Designing a minibinder against a Sulfurovum acetyltransferase

Target, ribosomal-protein-alanine acetyltransferase from Sulfurovum: MIIRATQEHLNALVALENSLFPKDDFPLSRGSFSYHIKKNDLFVFMHEGEVAGYILWLKRKTYYRLYSLGVSAQCRGRGVAQMLLAYSFGLLKSPSYTLEVKMTNQRAISLYEKFGFRKQKILKNYYPNNRDGYLMRKQENDEIKKL

Starting binder, 94 residues: EEDEDEDEDAFDSLEVKKAYLRMLREYEDELEDLLELDEEDSENAAEAERVREKFESILRDVYRLFFPGGDPEDWSLAKIRRGIGEEIFAAEFE

Co-folded model of the target and the binder:
């Protein structure tokens, strides 16, 4: 079951986030989650009464940026990331959506392409250890590129 | 007057950090557009790359202000954007 996060989910979100990301990757803090519950779009995947995944979108003037997406180890391989993306696009309305992804993360890239993301630009040396990434964009209304 | 704005850190770091965070939040869309700039589609690709590099240099300077103990060799743009973003989102200003 996927729902919009509330402040009641804060402890579970922080616990899940810290289980997924080392300190050097800047896991979202409690204050950050609290801010996003109020100001952005944060959805949680509930499994057996626990927060087992989340997706966070940052709202910009003309697009959404996928800021973070996490799935618990126990729920991996069950299509949770796909369900969170599908839920997001069934609810959010925007001309476009963007994200950044490591060039070597073919599984994530394939998932995003399923939802209509396309590679837009190579982000050279964007990730640690001079690893390249992709900027990917999903256009809901691909206005004619003509003037 | 010796409260918390007596030492140099209280005077210049906290209020300066808040000022930079407000600026970054206010110009967030413009900053993101610069990061998405496709130099290969630009009629002036060399200038577009110089603008992007200057912007990245500014981000690195802001990152140093917020994370002075960090290792400069680990400062990828992805980590810089995430670290600055978390300061913006967790900041208590206003």
């Amino acid at each position: 079951m996927i729902i919009r996060a509330t402040q009641e989910h804060l402890n579970a979100l922080v616990a899940l986030e810290n289980s997924l990301f080392p300190k050097d990757d800047f896991p979202l803090s409690r204050g950050s989650f609290s801010y996003h519950i109020k100001k952005n779009d944060l959805f949680v995947f509930m499994h057996e009464g626990e927060v087992a995944g989340y997706i966070l979108w940052l709202k910009r003037k003309t697009y959404y940026r996928l800021y973070s997406l996490g799935v618990s180890a126990q729920c991996r391989g069950r299509g949770v990331a796909q369900m969170l993306l599908a839920y997001s696009f069934g609810l959010l309305k925007s001309p476009s959506y963007t994200l950044e992804v490591k060039m070597t993360n073919q599984r994530a890239i394939s998932l995003y392409e399923k939802f209509g993301f396309r590679k837009q630009k190579i982000l050279k040396n964007y990730y640690p250890n001079n690893r390249d990434g992709y900027l990917m964009r999903k256009q809901e209304n691909d206005e004619i590129k003509k003037l | 007057e010796e409260d918390e704005d007596e030492d140099e850190d209280a005077f210049d770091s906290l209020e300066v950090k808040k000022a930079y965070l407000r600026m970054l939040r206010e110009y967030e869309d413009e900053l993101e557009d610069l990061l998405e700039l496709d130099e290969e589609d630009s009629e002036n690709a060399a200038e577009a790359e110089r603008v992007r590099e200057k912007f990245e240099s500014i981000l690195r300077d802001v990152y140093r202000l917020f994370f002075p103990g960090g290792d400069p060799e680990d400062w990828s743009l992805a980590k810089i954007r995430r670290g600055i973003g978390e300061e913006i989102f967790a900041a208590e200003f206003e």

The target site has an aromatic surface (F26, Y35, Y67), a loop carrying Y126, Y127 and P128, and a basic flank (R60, K121, R137). The binder's third helix meets the aromatic surface and loop, while its first helix follows the flank. All structures and binding effects here are computed, not measured. Each round edits the parent sequence, the best design so far, at several positions at once, so explanations are inferences.

Round 1 combines L35W, S76D, R82D and F89L, and is expected to hurt. No reliable binding arrangement emerges. In the parent, R82 lies against target F26 and Y67 and hydrogen-bonds to their backbones, which a short, negative aspartate probably cannot reproduce.

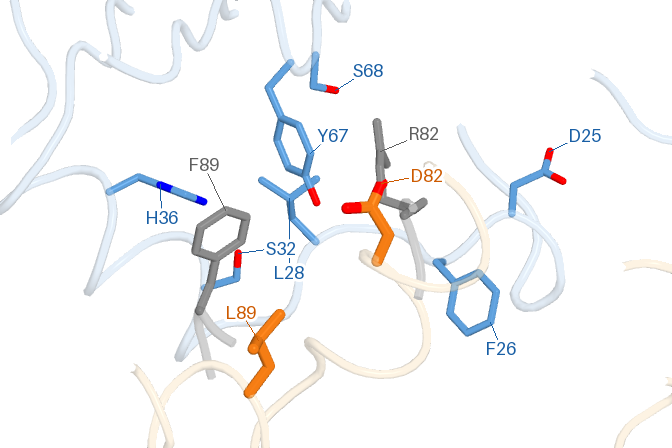
R82D and F89L overlaid on the parent pose near target F26, H36 and Y67, with old side chains gray, new ones orange and target residues blue. These views use one predicted model apiece and draw its polar contacts as dashes; the text follows the consensus of the predictions, so the two can differ.

With R25Q, L35N, A78N and F89M in round 2, predicted affinity decreases. The complex is too uncertain to read. Binder F89 normally rests against target S32, Y35, H36, L58 and Y67, and methionine, though hydrophobic, lacks its broad, flat face.

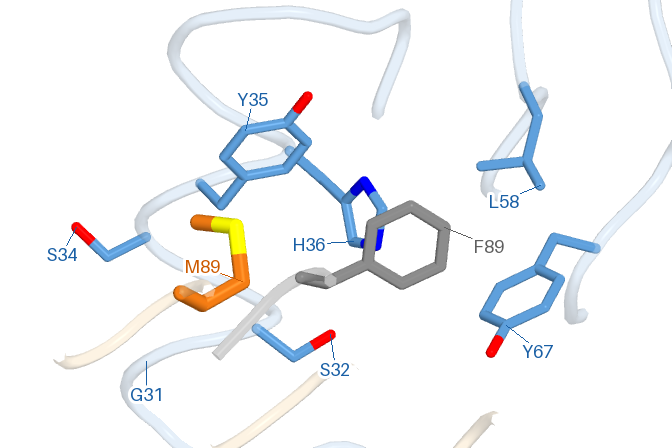
F89M overlaid on the parent pose near target Y35, H36 and Y67.

Round 3, with E32V, L37F and E86F, underperforms in silico. The binder's placement is unresolved. E86 in the third helix hydrogen-bonds to target S32 and Y67, and a phenylalanine side chain can make neither bond.

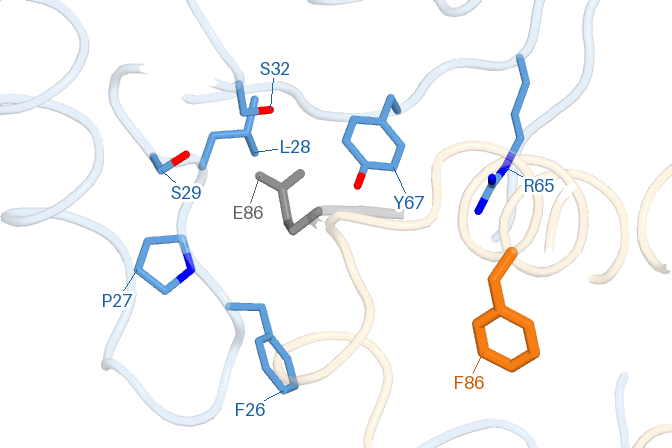
E86F overlaid on the parent pose near target L28, S32 and Y67.

Round 4 brings R52F, F67S, R82Q and F89M, and is inferior by the score. There is no dependable model of the complex. Binder F67, R82 and F89 all touch target aromatics in the parent, so shrinking them together may remove too much contact surface.

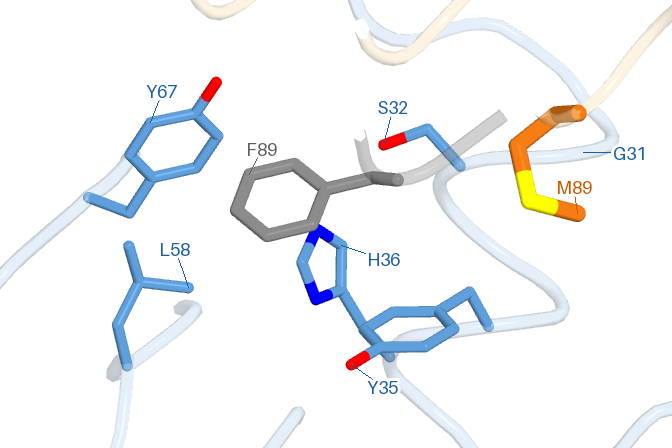
F89M overlaid on the parent pose near target S32, Y35 and L58.

In round 5, D38S, F67M, A78L and R81L are expected to hurt. Docking is again uncertain. Leucine cannot replace binder R81's salt bridge to target E100 or its hydrogen bond to target Y126. At binder position 78, whose backbone bonds to that same tyrosine, a larger side chain may crowd the loop.

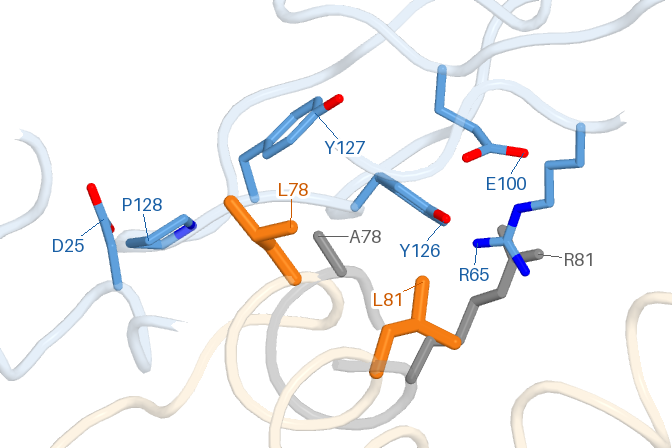
R81L and A78L near target E100, Y126 and Y127.

Round 6, with A78G, K79Q, E87K and F89Y, outperforms in silico. Binder G78 gives up alanine's packing but keeps the backbone bond to target Y126. Q79 retains the bond to the backbone of target D24 and now leans on target P128 instead of F26. Y89 preserves the ring and most of its contacts, while K87 makes no lasting contact. Other bonds are both gained and lost, so the cause is unclear. All four edits enter the parent sequence.

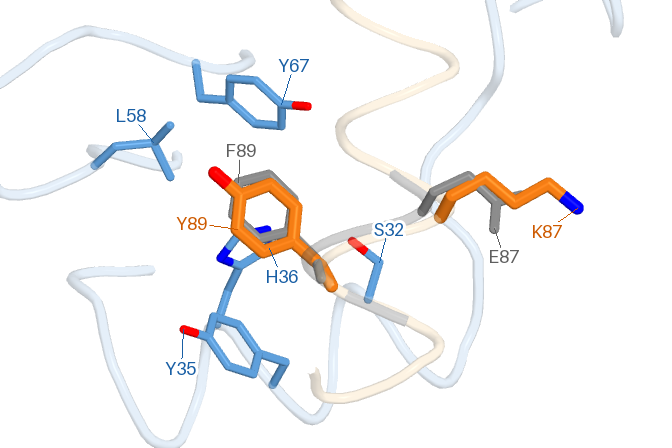
F89Y and E87K, with target S32, Y35, H36 and Y67.

Round 7 tries E28H, D33N, L35Y and G85P, and predicted affinity decreases sharply. No trustworthy pose results. Histidine is a poor substitute in binder E28's salt bridge to target R60, and proline, lacking a backbone NH, may distort the third helix.

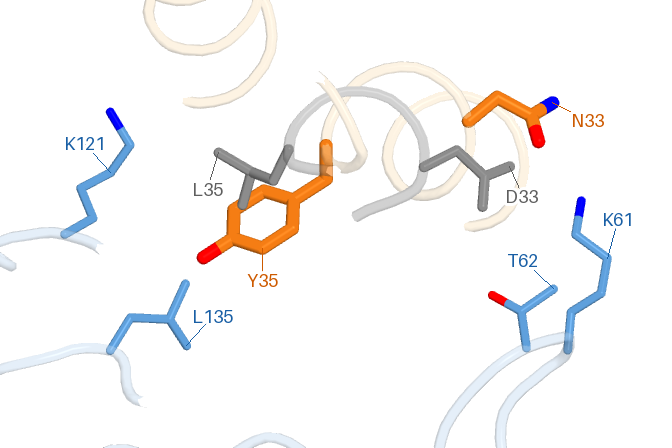
L35Y and D33N overlaid on the parent pose near target K61, K121 and L135.

F67S, Q79F, G83P and E86D make round 8 far inferior by the score. The binder finds no clear placement. Serine removes the ring that binder F67 sets against target F26, proline again interrupts the third helix, and aspartate shortens E86's reach toward target S29 and S32.

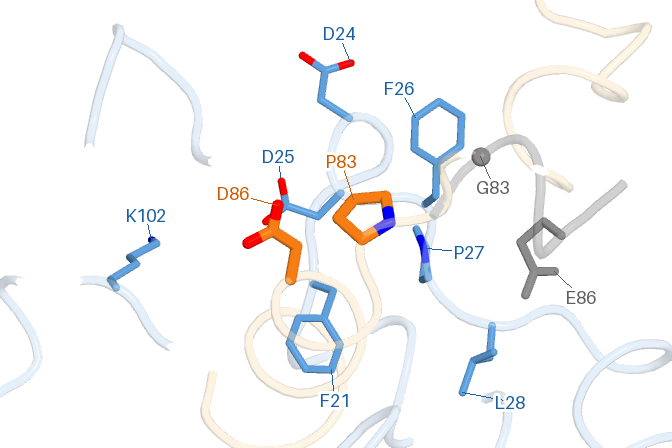
E86D and G83P overlaid on the parent pose near target F26, P27 and L28.

Round 9 introduces E28W, G85V, E86Q and A90Y, which are expected to hurt greatly. The modelled complex is unreliable. The edits remove the charges of binder E28, which pairs with target R60, and E86, which bonds to target S29 and S32. Tyrosine may also be too bulky where binder A90 grazes target G31.

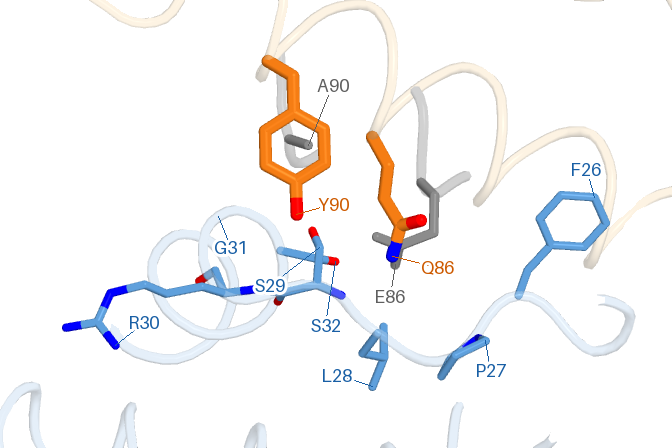
E86Q and A90Y overlaid on the parent pose near target S29, G31 and S32.

With E32M, D33E, N44S and D61A in round 10, predicted affinity is essentially unchanged. Binder M32 keeps the contact with target Y63 and adds T98 and L135. Binder E33 only brushes the target, and positions 44 and 61 stay clear. More contacts bring no evident benefit here, and the parent sequence stays.

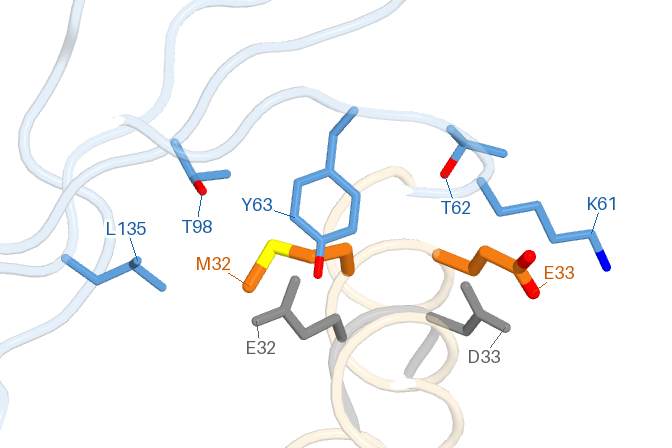
E32M and D33E near target T62, Y63, T98 and L135.

Round 11, with L14P, E32Q, G85L and E92L, is superior by the score. Binder L85 packs against target Y67, which glycine hardly reached, plausibly filling a gap. Q32 still meets target Y63, now without a negative charge near target E100. Binder L92 forfeits a salt bridge to target K38, and P14 is off the interface. Elsewhere, binder E86 regains a hydrogen bond to target Y67. This becomes the parent sequence.

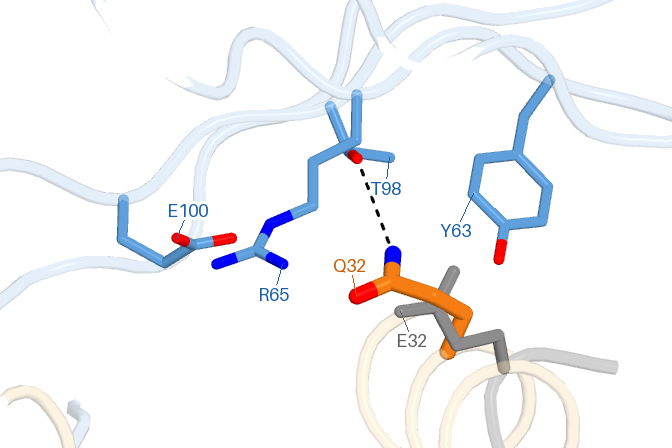
E32Q near target Y63, T98 and E100.

Round 12 makes D29E, Q32L, E36D and E39D, and underperforms badly in silico. Its binding mode is undetermined. Three edits preserve charge but alter reach. That may matter at binder D29, which forms both a salt bridge to target R60 and a hydrogen bond to target Y63.

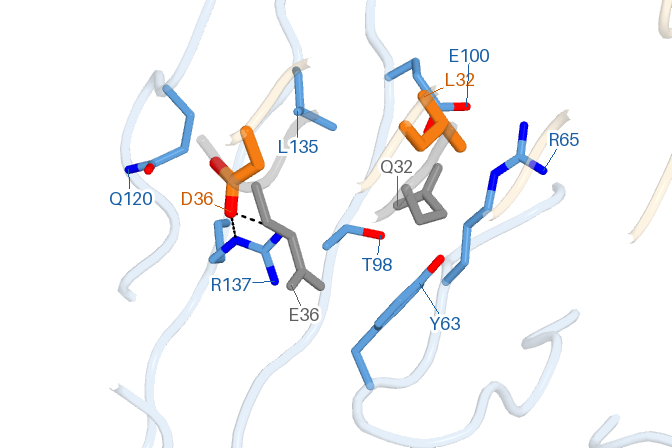
E36D and Q32L near target Y63, L135 and R137.

For L34K, W75Y, E86P and Y89N in round 13, predicted affinity decreases steeply. No credible complex forms in the model. Proline removes binder E86's side-chain hydrogen bonds and probably strains the helix, while asparagine cannot cover target Y35 and H36 as binder Y89 does.

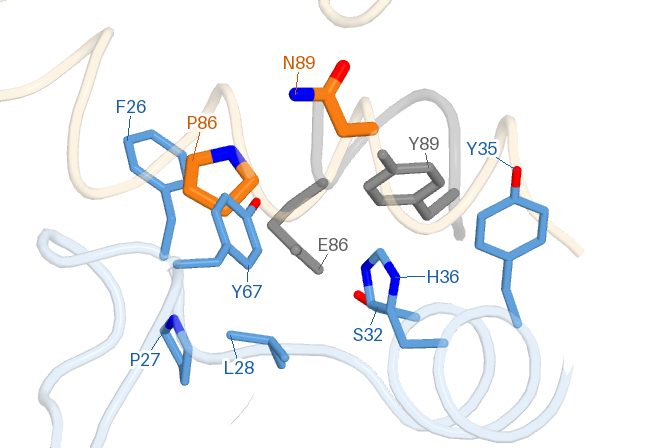
E86P and Y89N overlaid on the parent pose near target S32, Y35 and Y67.

Round 14 combines E36L, R52D and F93A, and is expected to help greatly. Binder E36 made only glancing contacts, whereas L36 packs against target R137 and K145, whose long side chains offer hydrocarbon as well as charge. In the second helix, D52 trades arginine's contact with target K124 for a salt bridge to target K121, suiting this basic flank. Binder A93 keeps contact with target G31 but leaves target Y35, which binder L92 now meets. Credit is shared, and all three edits join the parent sequence.

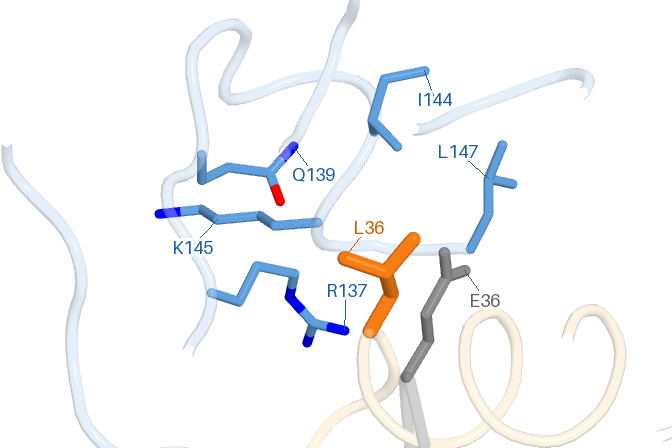
E36L near target R137 and K145, with the old binder overlaid on the new pose.

Round 15, with D29N, L37E, F67V and L77F, is far inferior by the score. Binder N29 still hydrogen-bonds to target R60 but loses the salt bridge and the contacts with target Y63. Binder V67 no longer reaches target F26. These losses are plausible causes, as F77 still rests on target Y126 and binder position 37 had little contact to lose.

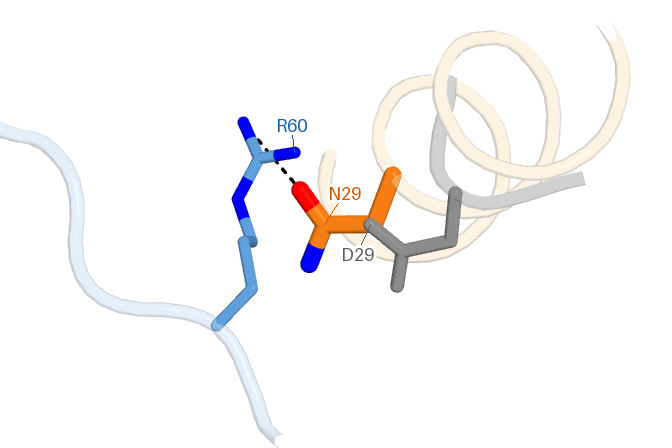
D29N near target R60, with the old binder overlaid on the new pose.

In round 16, V16K, D29S and G83M are expected to hurt severely. Binder S29 keeps hydrogen bonds to target R60 and Y63, but the salt bridge is gone. M83 gains packing against target F26, and K16 stays away from the target. Two poor results with a neutral residue at binder position 29 suggest that its charge matters, though neither isolates it.

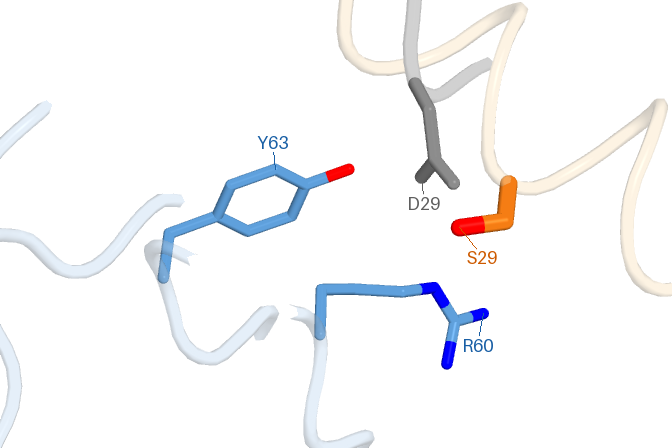
D29S near target R60 and Y63, with the old binder overlaid on the new pose.

Round 17 carries E39D, Q79F, E86D and A93I, and strongly underperforms in silico. Binder F79 keeps touching target F26 but loses P128 and the bond to target D24. The shorter D86 still bonds to target S29 and S32, but no longer to Y67. Binder D39 gains packing on target K121, and I93 on target S34 and Y35, apparently without offsetting the lost bonds.

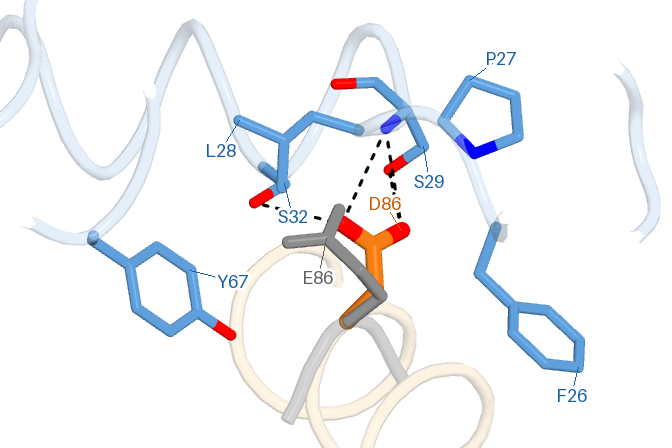
E86D near target S29, S32 and Y67.

With E1D, R82E, A90R and L92Y in round 18, predicted affinity decreases greatly. The pose cannot be established. Glutamate reverses the charge of binder R82 and cannot donate its hydrogen bonds to target Y67. Arginine may also crowd the spot where binder A90 skims target G31.

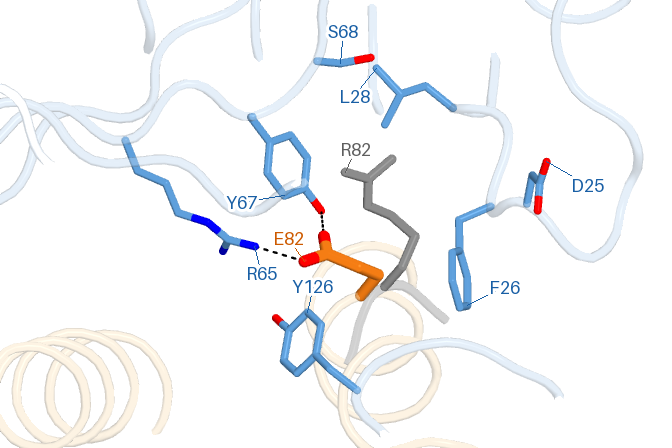
R82E near target F26, Y67 and Y126.

The best design is the one from round 14, carrying the edits of rounds 6, 11 and 14. It is far superior to the start by the score, and its interface is predicted with confidence.

Final binder: EEDEDEDEDAFDSPEVKKAYLRMLREYEDELQDLLLLDEEDSENAAEAERVDEKFESILRDVYRLFFPGGDPEDWSLGQIRRGILEKIYAALAE

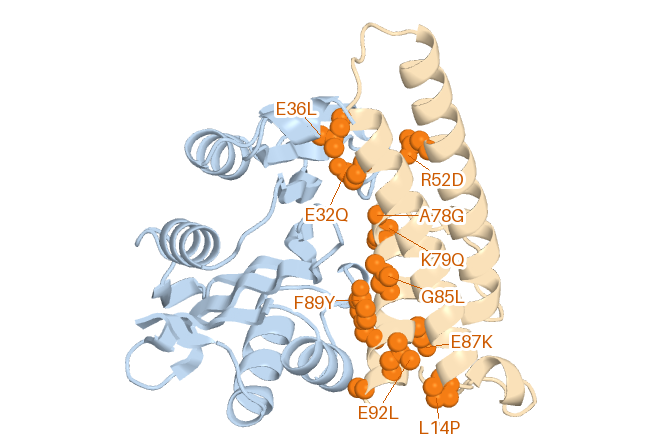
The final complex, with the target pale blue, the binder pale orange and side chains that differ from the start as orange spheres.

The predictions favor a third helix that combines packing with well-placed hydrogen bonds. Against the target's aromatic surface, they favor binder R82, L85 and an aromatic ring at 89, supported by F67 from the preceding loop. Binder E86 supplies an acid long enough to bridge target S32 and Y67. Near the target's Y126 loop, they favor a small residue at binder position 78, a hydrogen-bond donor at 79, and R81 paired with target E100. Along the basic flank, they favor binder E28 and D29 facing target R60, D52 facing target K121, and L36 against target R137 and K145.

The predictions disfavor prolines within the third helix, bulky residues at binder positions 78 and 90, loss of the rings at 67 and 89, and replacement of D29, R82 or E86, even by similar residues. Since no edit is tested alone, the preferences that recur across rounds deserve the most weight.